# A minibinder interface on tRNA (Cmo5U34)-methyltransferase

The binder covers a broad surface of this Sphingobacteriaceae tRNA (Cmo5U34)-methyltransferase, running from a strand edge and its adjoining loop, across a polar helix, to helices near both ends of the chain. All structures and binding effects here are computed rather than measured, and may be mistaken.

Target sequence: MENVEEFYDQLSSSYTDLIKKCVPRYDELLSNMFLYLQPDFKPLRILDLGCGTGNLTQRILEHFPDAKIDVLDLSEDILHECMNRFDNKSNINYLQADFKSMNLPGGTYDLVMSSIAIHHVEDPFKFKLYTDVFQSLKMDGLFIFADQTRGITDEIYFKNIECWKAEALKLGSTEENWKMWMAHQDAHDFHSPVGWHLENLQKAGFNEVDLLSKYLMWGVFWAKKI

Starting binder: SLPDDVLRERGMNVGTPGTKERSKKSPVGQTFRLLRLAEAGDKKAYEEFKASLAEVQKAAEGIDSPSLAASLSFLAMMRKYLDVKAAAEAQ

Folding the sequences together gives this model.
């Protein structure tokens, strides 16, 4: 290797490999976030909420190469990894912020997207985020997110977990990987039922609210400001 | 786009090339660099990554920073993933 940074730029992230082994139909989940957009939809200002290392960001760039994209994450260090990934792109702005304490600029975005990030905060902060997104959108703006949901009953929840484990093992996760995921989820994640999301998006002001797809606990939500 | 001080009042901090360069030199930034080398199969970097992460975790004890906590949570998850991968390859 002649240059460590050049070598680094040429290799795919192990996190992408990990998430594909953990989340069944991960590529389909992300693709479904774009599936219902009209062919002539051309958002000029886009926000990626909880961008992580940039998997959704990459899809946004592919679909909307002429847009200006703000990417936002709680971790300054993870955001810098995202900066490394997209070093040659001039249309991306990087914002470090905490969902629980930030206030987005009003009437700014045509499209707000988020993948596998909103469950990191408790329900009151999810609702705060939904109201913050609503006021940050222009009229006719869209909020589309993919996230892990909770079953409405323990029986549905545990059945989804059972099926998830079976799928993760088929995808190459080990029993140790699974224990790691469950320990992290049990300690840090706040999953809400589908109905809670739909109701609270409407309460936040969105006029068109829908669940576009769901596989096990992973759902894609649609909310439009009219 | 809004000025940096207006964004800061809204709880948002702009990431710039300057902040990226400072992050690369920090102990956390070096731990991320070692992670990437370990991901590429560098076994020496894998051992250094584990040691570097342990040092950063210890140094972070008692520090109330949600940003730092999120960084360390990610690195800890990646360390465990690499541990399992390394054990599987040894068999």
């Amino acid at each position: 290797m002649e240059n460590v940074e050049e070598f680094y730029d040429q290799l795919s992230s192990s996190y992408t490999d990990l998430i594909k082994k953990c989340v069944p139909r991960y590529d389909e989940l992300l693709s479904n976030m774009f599936l219902y957009l009209q062919p002539d939809f051309k958002p000029l200002r886009i926000l990626d909420l909880g961008c992580g290392t940039g998997n959704l960001t990459q899809r946004i760039l592919e679909h909307f190469p002429d847009a200006k994209i703000d990417v936002l994450d709680l971790s300054e260090d993870i955001l810098h990894e995202c900066m490394n990934r997209f070093d040659n792109k001039s249309n991306i702005n990087y914002l470090q912020a905490d969902f629980k304490s930030m206030n987005l600029p009003g009437g700014t975005y045509d499209l707000v997207m988020s993948s596998i990030a909103i469950h990191h905060v408790e329900d009151p902060f999810k609702f705060k985020l939904y109201t913050d997104v609503f006021q940050s959108l222009k009229m006719d703006g869209l909020f589309i997110f993919a996230d892990q949901t909770r079953g409405i009953t323990d029986e549905i929840y545990f059945k989804n977990i059972e099926c998830w484990k079976a799928e993760a093992l088929k995808l190459g996760s080990t029993e140790e990987n699974w224990k790691m995921w469950m320990a992290h989820q049990d300690a840090h994640d706040f999953h809400s039922p589908v109905g809670w999301h739909l109701e609270n998006l409407q309460k936040a002001g969105f006029n068109e609210v829908d669940l576009l797809s769901k596989y096990l606990m992973w759902g894609v939500f649609w909310a439009k400001k009219i | 786009s809004l000025p940096d001080d207006v964004l800061r009042e809204r709880g948002m901090n702009v990431g710039t090339p300057g902040t990226k360069e400072r992050s690369k030199k920090s102990p956390v930034g070096q731990t991320f660099r070692l992670l990437r080398l370990a991901e590429a199969g560098d076994k020496k970097a894998y051992e250094e990554f584990k040691a570097s992460l342990a040092e950063v975790q210890k140094a972070a004890e008692g520090i109330d920073s949600p940003s730092l906590a999120a960084s360390l949570s990610f690195l800890a998850m990646m360390r465990k993933y690499l541990d399992v991968k390394a054990a599987a390859e040894a068999q």

Each variant is built on, and compared with, the best design so far, called the baseline.

## The two ends of the interface

R10N with N13G makes predicted binding much weaker. In the starting binder, Arg10 of helix 1 hydrogen-bonds to the backbone of target Asn103 and Leu104 and lies against Pro105, while Asn13, in the following loop, bonds to target Gln96. The variant has no reliable pose. Asparagine lacks arginine's reach and glycine loosens a loop, so either swap could be responsible.

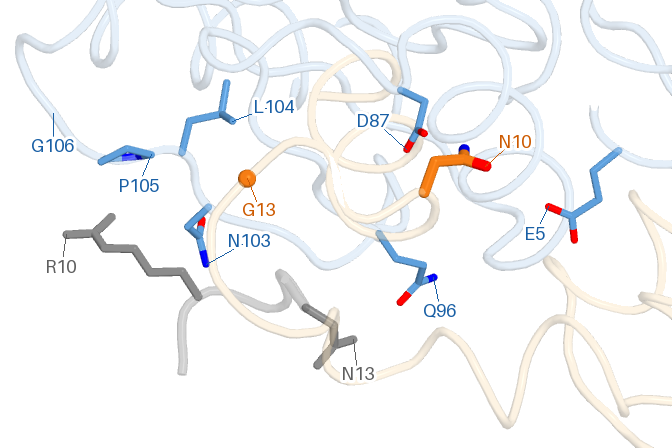
R10N and N13G are overlaid on the earlier pose near target Gln96, Asn103 and Leu104, with old side chains gray, new ones orange and target residues blue. Here and below, any dashes link polar atoms that lie close in one sampled model; the discussion ignores those that don't recur across predictions.

V84Q, compared with the baseline, produces far looser modelled binding. Binder Val84, on helix 5, rests against target Thr174 and Glu176. With the longer, polar glutamine, no dependable pose emerges, so contacts cannot explain the loss.

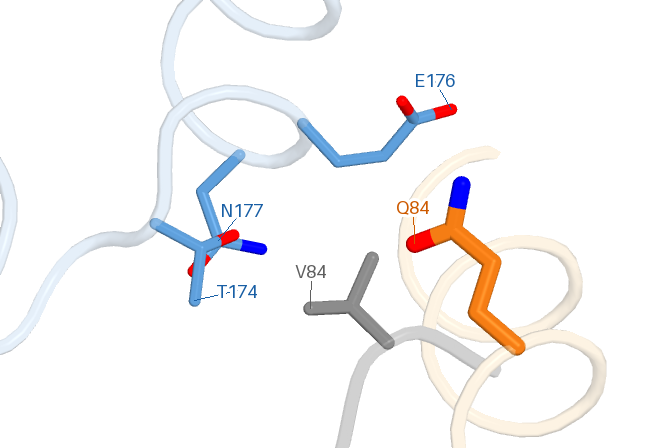
V84Q is overlaid on the earlier pose beside target Thr174, Glu176 and Asn177.

## The helix bearing target His80

Per the model, S23Y probably enhances recognition of the target. Binder Ser23, on helix 2, hydrogen-bonds to target Asp77 and His80. Tyrosine gives up those bonds but lies across Asp77, His80 and Glu81 and bonds to Glu81. A broad ring with a polar tip seems to suit this helix face, and the variant becomes the baseline.

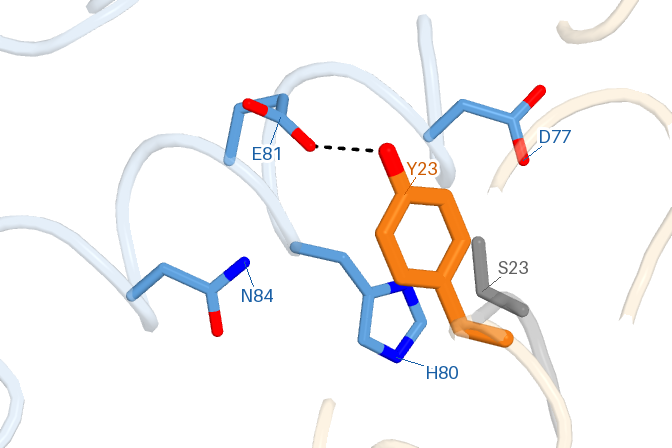
S23Y is shown with target Asp77, His80, Glu81 and Asn84.

## Around target Leu74 and Ile78

The computed outcome of P66F with A70K is negative for binding. On binder helix 5, Phe66 touches target Leu74 just as proline does. Lys70 keeps alanine's contacts with target Leu74 and Ser75, reaches Ile78 and forms a salt bridge with Asp73. These contacts do not explain the decline, although burying a charge or losing proline's rigidity might.

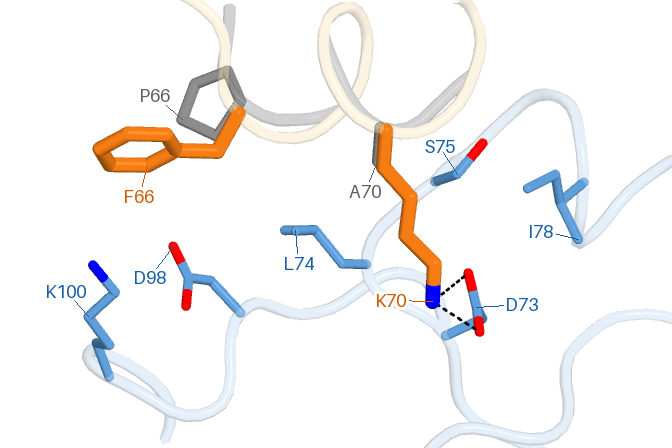
P66F and A70K are shown near target Asp73, Leu74, Ser75 and Ile78.

F74W makes predicted binding essentially no different. Binder Phe74, on helix 5, sits against target Tyr15, Thr53 and Ile78, and tryptophan meets the same residues. This largely hydrophobic patch apparently accepts either ring, and the baseline keeps phenylalanine.

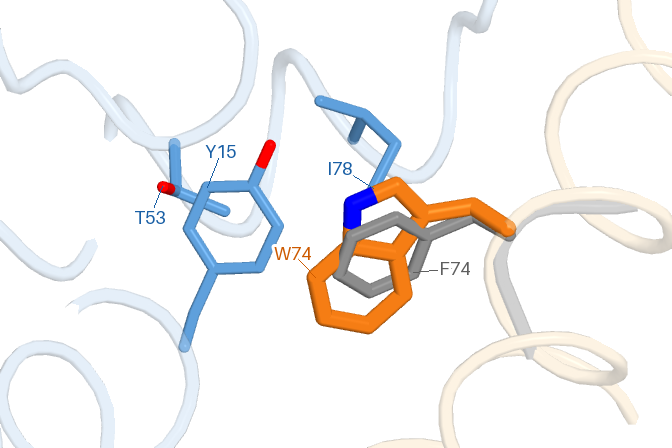
F74W is shown against target Tyr15, Thr53 and Ile78.

Relative to the baseline, V28K with S67W produces much looser predicted binding. Binder Lys28, on helix 3, adds a salt bridge to valine's contact with target Asp77. On helix 5, Trp67 merely leans on target Leu74, whereas serine hydrogen-bonds to the backbone of Leu74 and Glu76. Binder Pro66 also loses Leu74. Bulk may be prying helix 5 from the target loop, but the two swaps cannot be separated.

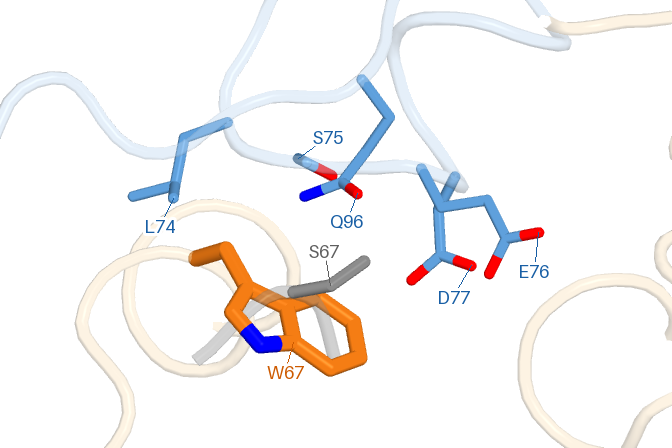
S67W is shown beside target Leu74, Ser75, Glu76 and Asp77.

S71A probably impairs recognition of the target, according to the model. Binder Ser71, also on helix 5, hydrogen-bonds to target Ser75 and Asp77. Alanine still touches Asp77 but forms neither bond, and binder Ala70 loses its contacts with target Leu74 and Ser75. Since the swap removes only a hydroxyl, that group probably helps seat the helix.

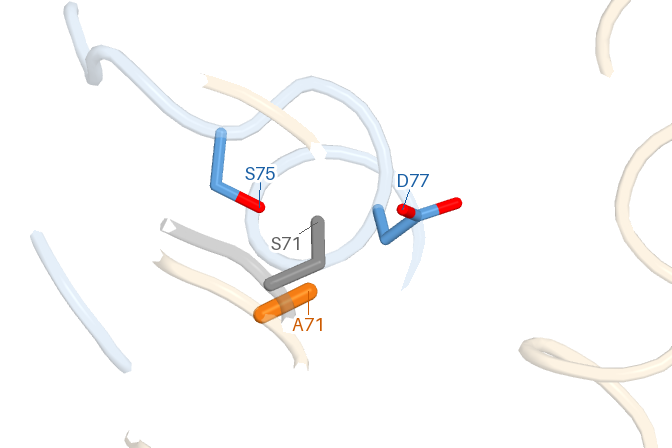
S71A is shown with target Ser75 and Asp77.

For L37F with A70M, the computed outcome is flat. Binder Leu37, on helix 3, has no persistent target contact in this baseline, while phenylalanine reaches target Phe7. Binder Met70 covers target Leu74 and Ser75, as alanine does. Position 70 thus appears to have room for a flexible, uncharged chain, but neither swap is kept.

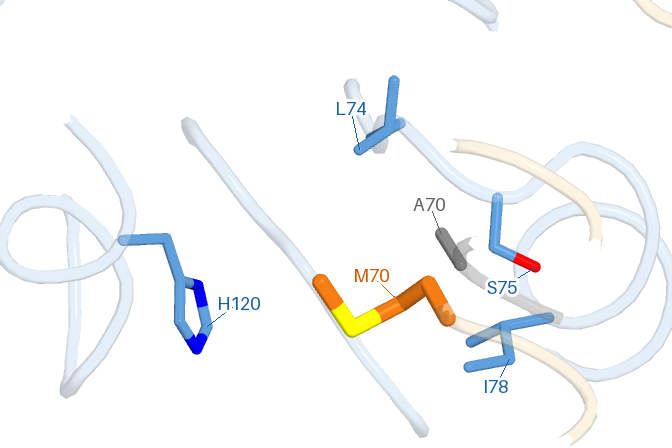
A70M is shown near target Leu74, Ser75, Ile78 and His120.

## Around target Asp77 and Glu81

F32W makes modelled binding much weaker. Binder Phe32, on helix 3, lies against target Glu81, and tryptophan additionally meets Leu11 and Ile78. The wider contact does not account for the loss. One possibility is that the larger ring crowds the space between these target helices.

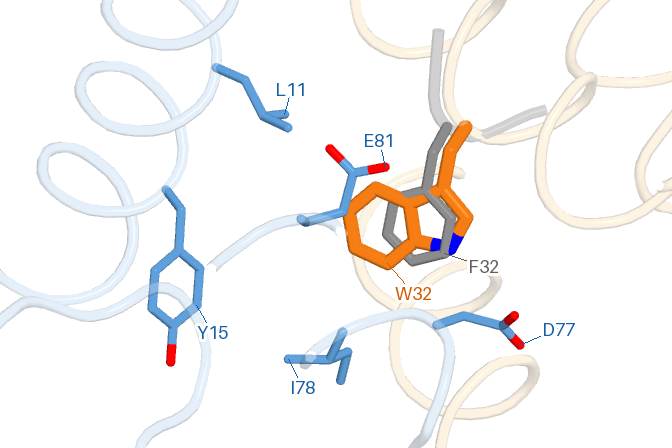
F32W is shown among target Leu11, Tyr15, Asp77, Ile78 and Glu81.

Y23T with M78F produces far looser predicted binding than the baseline. Binder Thr23 still touches target Asp77 and His80 but loses tyrosine's contact and hydrogen bond with Glu81. On helix 5, binder Phe78 extends methionine's contact with target Tyr15 to Leu18, while binder Tyr81 and Val84 lose target Met180 and Glu176, respectively. Losing the tyrosine is a plausible cost, though the ring at 78 may also disturb its helix.

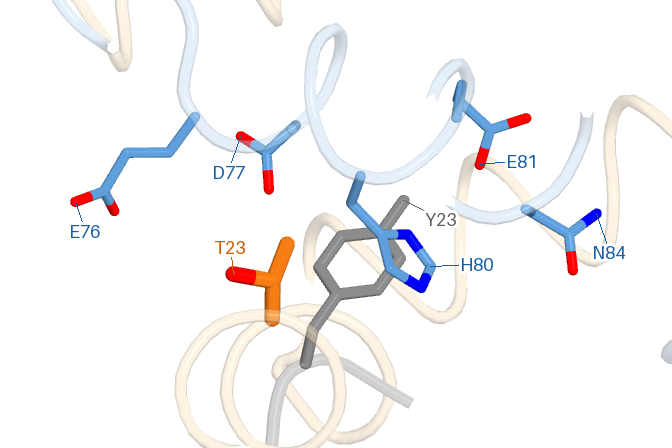
Y23T is shown with target Asp77, His80 and Glu81.

Per the model, Y23R with S67N probably impairs recognition severely. The pose shifts, and binder Arg23 leaves tyrosine's site for target Met83 and a salt bridge with Asp87. Binder Asn67 trades serine's backbone bonds to target Leu74 and Glu76 for bonds to Asp73 and the Gly50 backbone. The new polar contacts seem not to compensate for the original arrangement, though neither swap is tested alone.

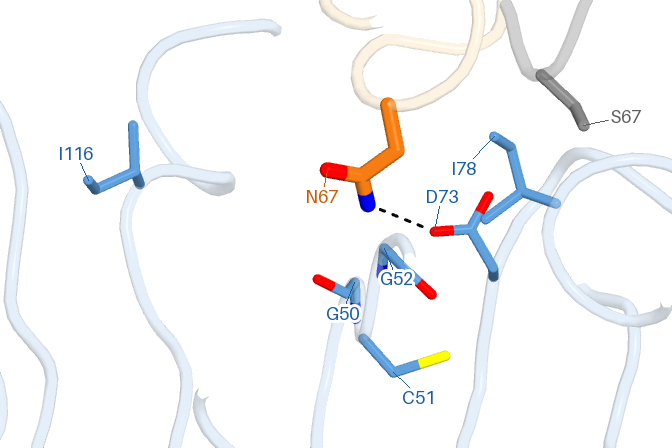
S67N is shown near target Gly50, Gly52, Asp73 and Ile78, with the old binder overlaid on the new pose.

## Target Asn84 and the flanking surfaces

The computed outcome of K20R with V84Q is positive for binding. On helix 2, binder Lys20 forms a salt bridge with target Asp87, whereas arginine lies along His80 and Met83 and hydrogen-bonds to His80 and Asn84. Binder Gln84 retains valine's contact with target Glu176 and adds bonds to its backbone and to Asn177. Both swaps enter the baseline. V84Q alone fares very poorly in the starting design, so its effect may depend on context, which now includes binder Tyr23 and Arg20.

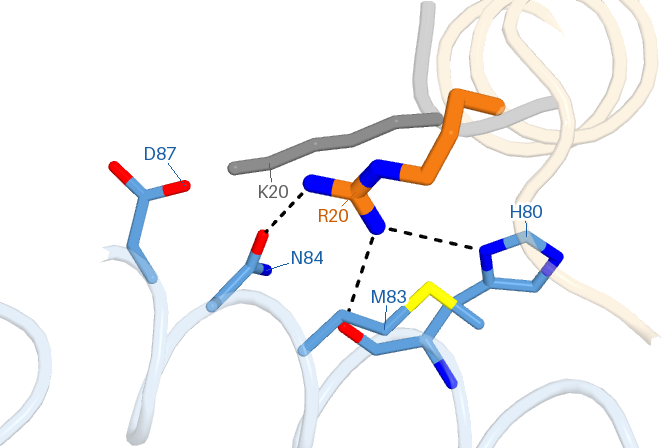
K20R is shown with target His80, Met83, Asn84 and Asp87.

G15L with R36N makes predicted binding stronger. Binder Gly15, in the loop before helix 2, only grazes target His80 and Met83. Leucine nestles against target Glu76, Leu79, His80 and Tyr94 and pairs with the Tyr94 backbone, plausibly filling a hollow between helix and strand. On helix 3, binder Asn36 replaces arginine's salt bridge to target Glu81 with a hydrogen bond, keeping contact with Phe7 and Leu11 but not Tyr8. Although binder Asp4 loses salt bridges to target Arg45 and Lys68, both swaps are carried forward.

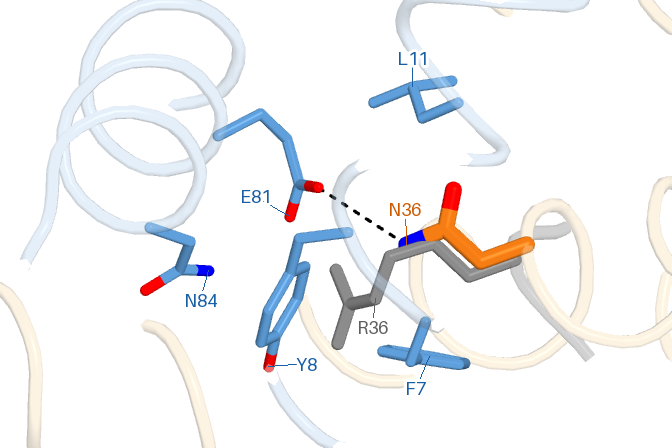
R36N is shown near target Phe7, Tyr8, Leu11 and Glu81.

R20K with Y81N produces modelled binding about equivalent to the baseline's. Like arginine here, binder Lys20 bonds to target His80 and Asn84 and pairs with Asp87, though it packs less broadly. On helix 5, binder Asn81 keeps tyrosine's contact with target Leu18 but loses its hydrogen bond to Asp17. Neither that bond nor arginine in particular seems essential, and the baseline stands.

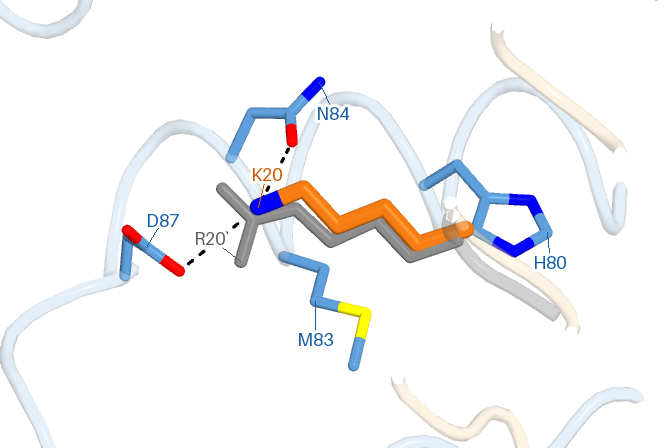
R20K is shown with target His80, Met83, Asn84 and Asp87.

R20Q with N36R probably leaves recognition intact, in the model. Binder Gln20 still lies on target His80 and Met83 and bonds to Asn84, without the Asp87 salt bridge. Binder Arg36 regains its salt bridge to target Glu81 but loses Phe7. The baseline is unchanged. Unless these swaps offset each other, position 36 accepts either residue, which suggests, without proving, that G15L supplies the earlier gain.

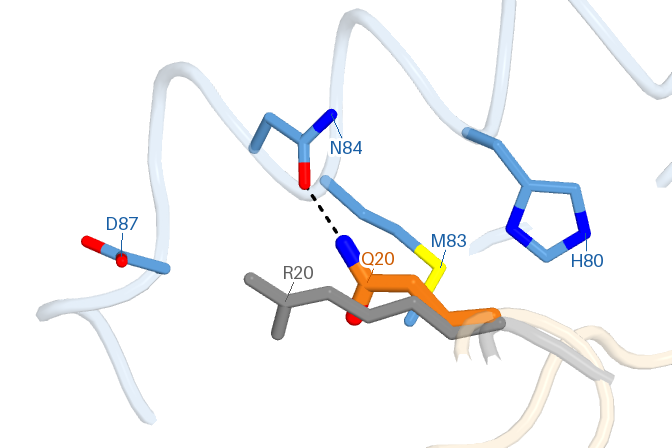
R20Q is shown with target His80, Met83, Asn84 and Asp87.

## What the target asks of a binder

The best design overall carries G15L, K20R, S23Y, R36N and V84Q. Its predicted binding is far better than the starting binder's, and its interface is modelled with confidence.

Final binder: SLPDDVLRERGMNVLTPGTRERYKKSPVGQTFRLLNLAEAGDKKAYEEFKASLAEVQKAAEGIDSPSLAASLSFLAMMRKYLDQKAAAEAQ

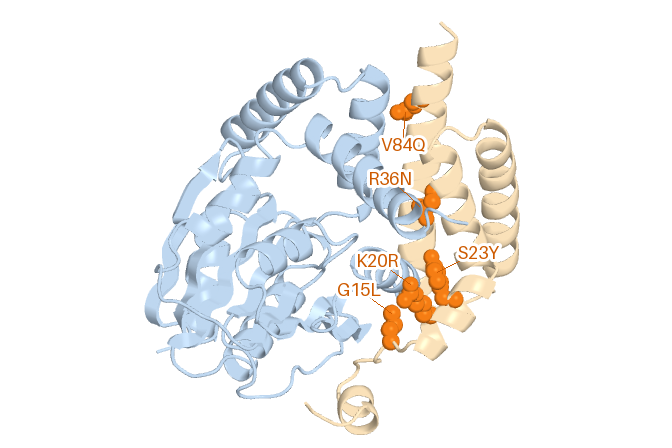
The final complex is shown with the target pale blue, the binder pale orange and side chains that differ from the start as orange spheres.

The predictions favor a binder that closely follows the target helix from Glu76 to Asn84. The clearest support, from single swaps, is for tyrosine at binder position 23, phenylalanine rather than tryptophan at 32, and serine at 71, bonding to target Ser75 and Asp77. Binder position 74 takes either phenylalanine or tryptophan against target Tyr15 and Ile78.

Paired swaps give more tentative support to binder Leu15 beside target Leu79 and Tyr94, to Arg10 and Asn13 along the target strand and loop, and to a small serine at 67. Binder position 20 appears to accept several long polar side chains, and 36 either asparagine or arginine. Glutamine at binder position 84 is supported only alongside Tyr23 and Arg20.

The predictions argue against enlarging binder position 32, removing the hydroxyl at 71 and, less certainly, replacing Tyr23 or Ser67. They also caution against trusting an added salt bridge or extra bulk, since both appear in variants expected to bind less well.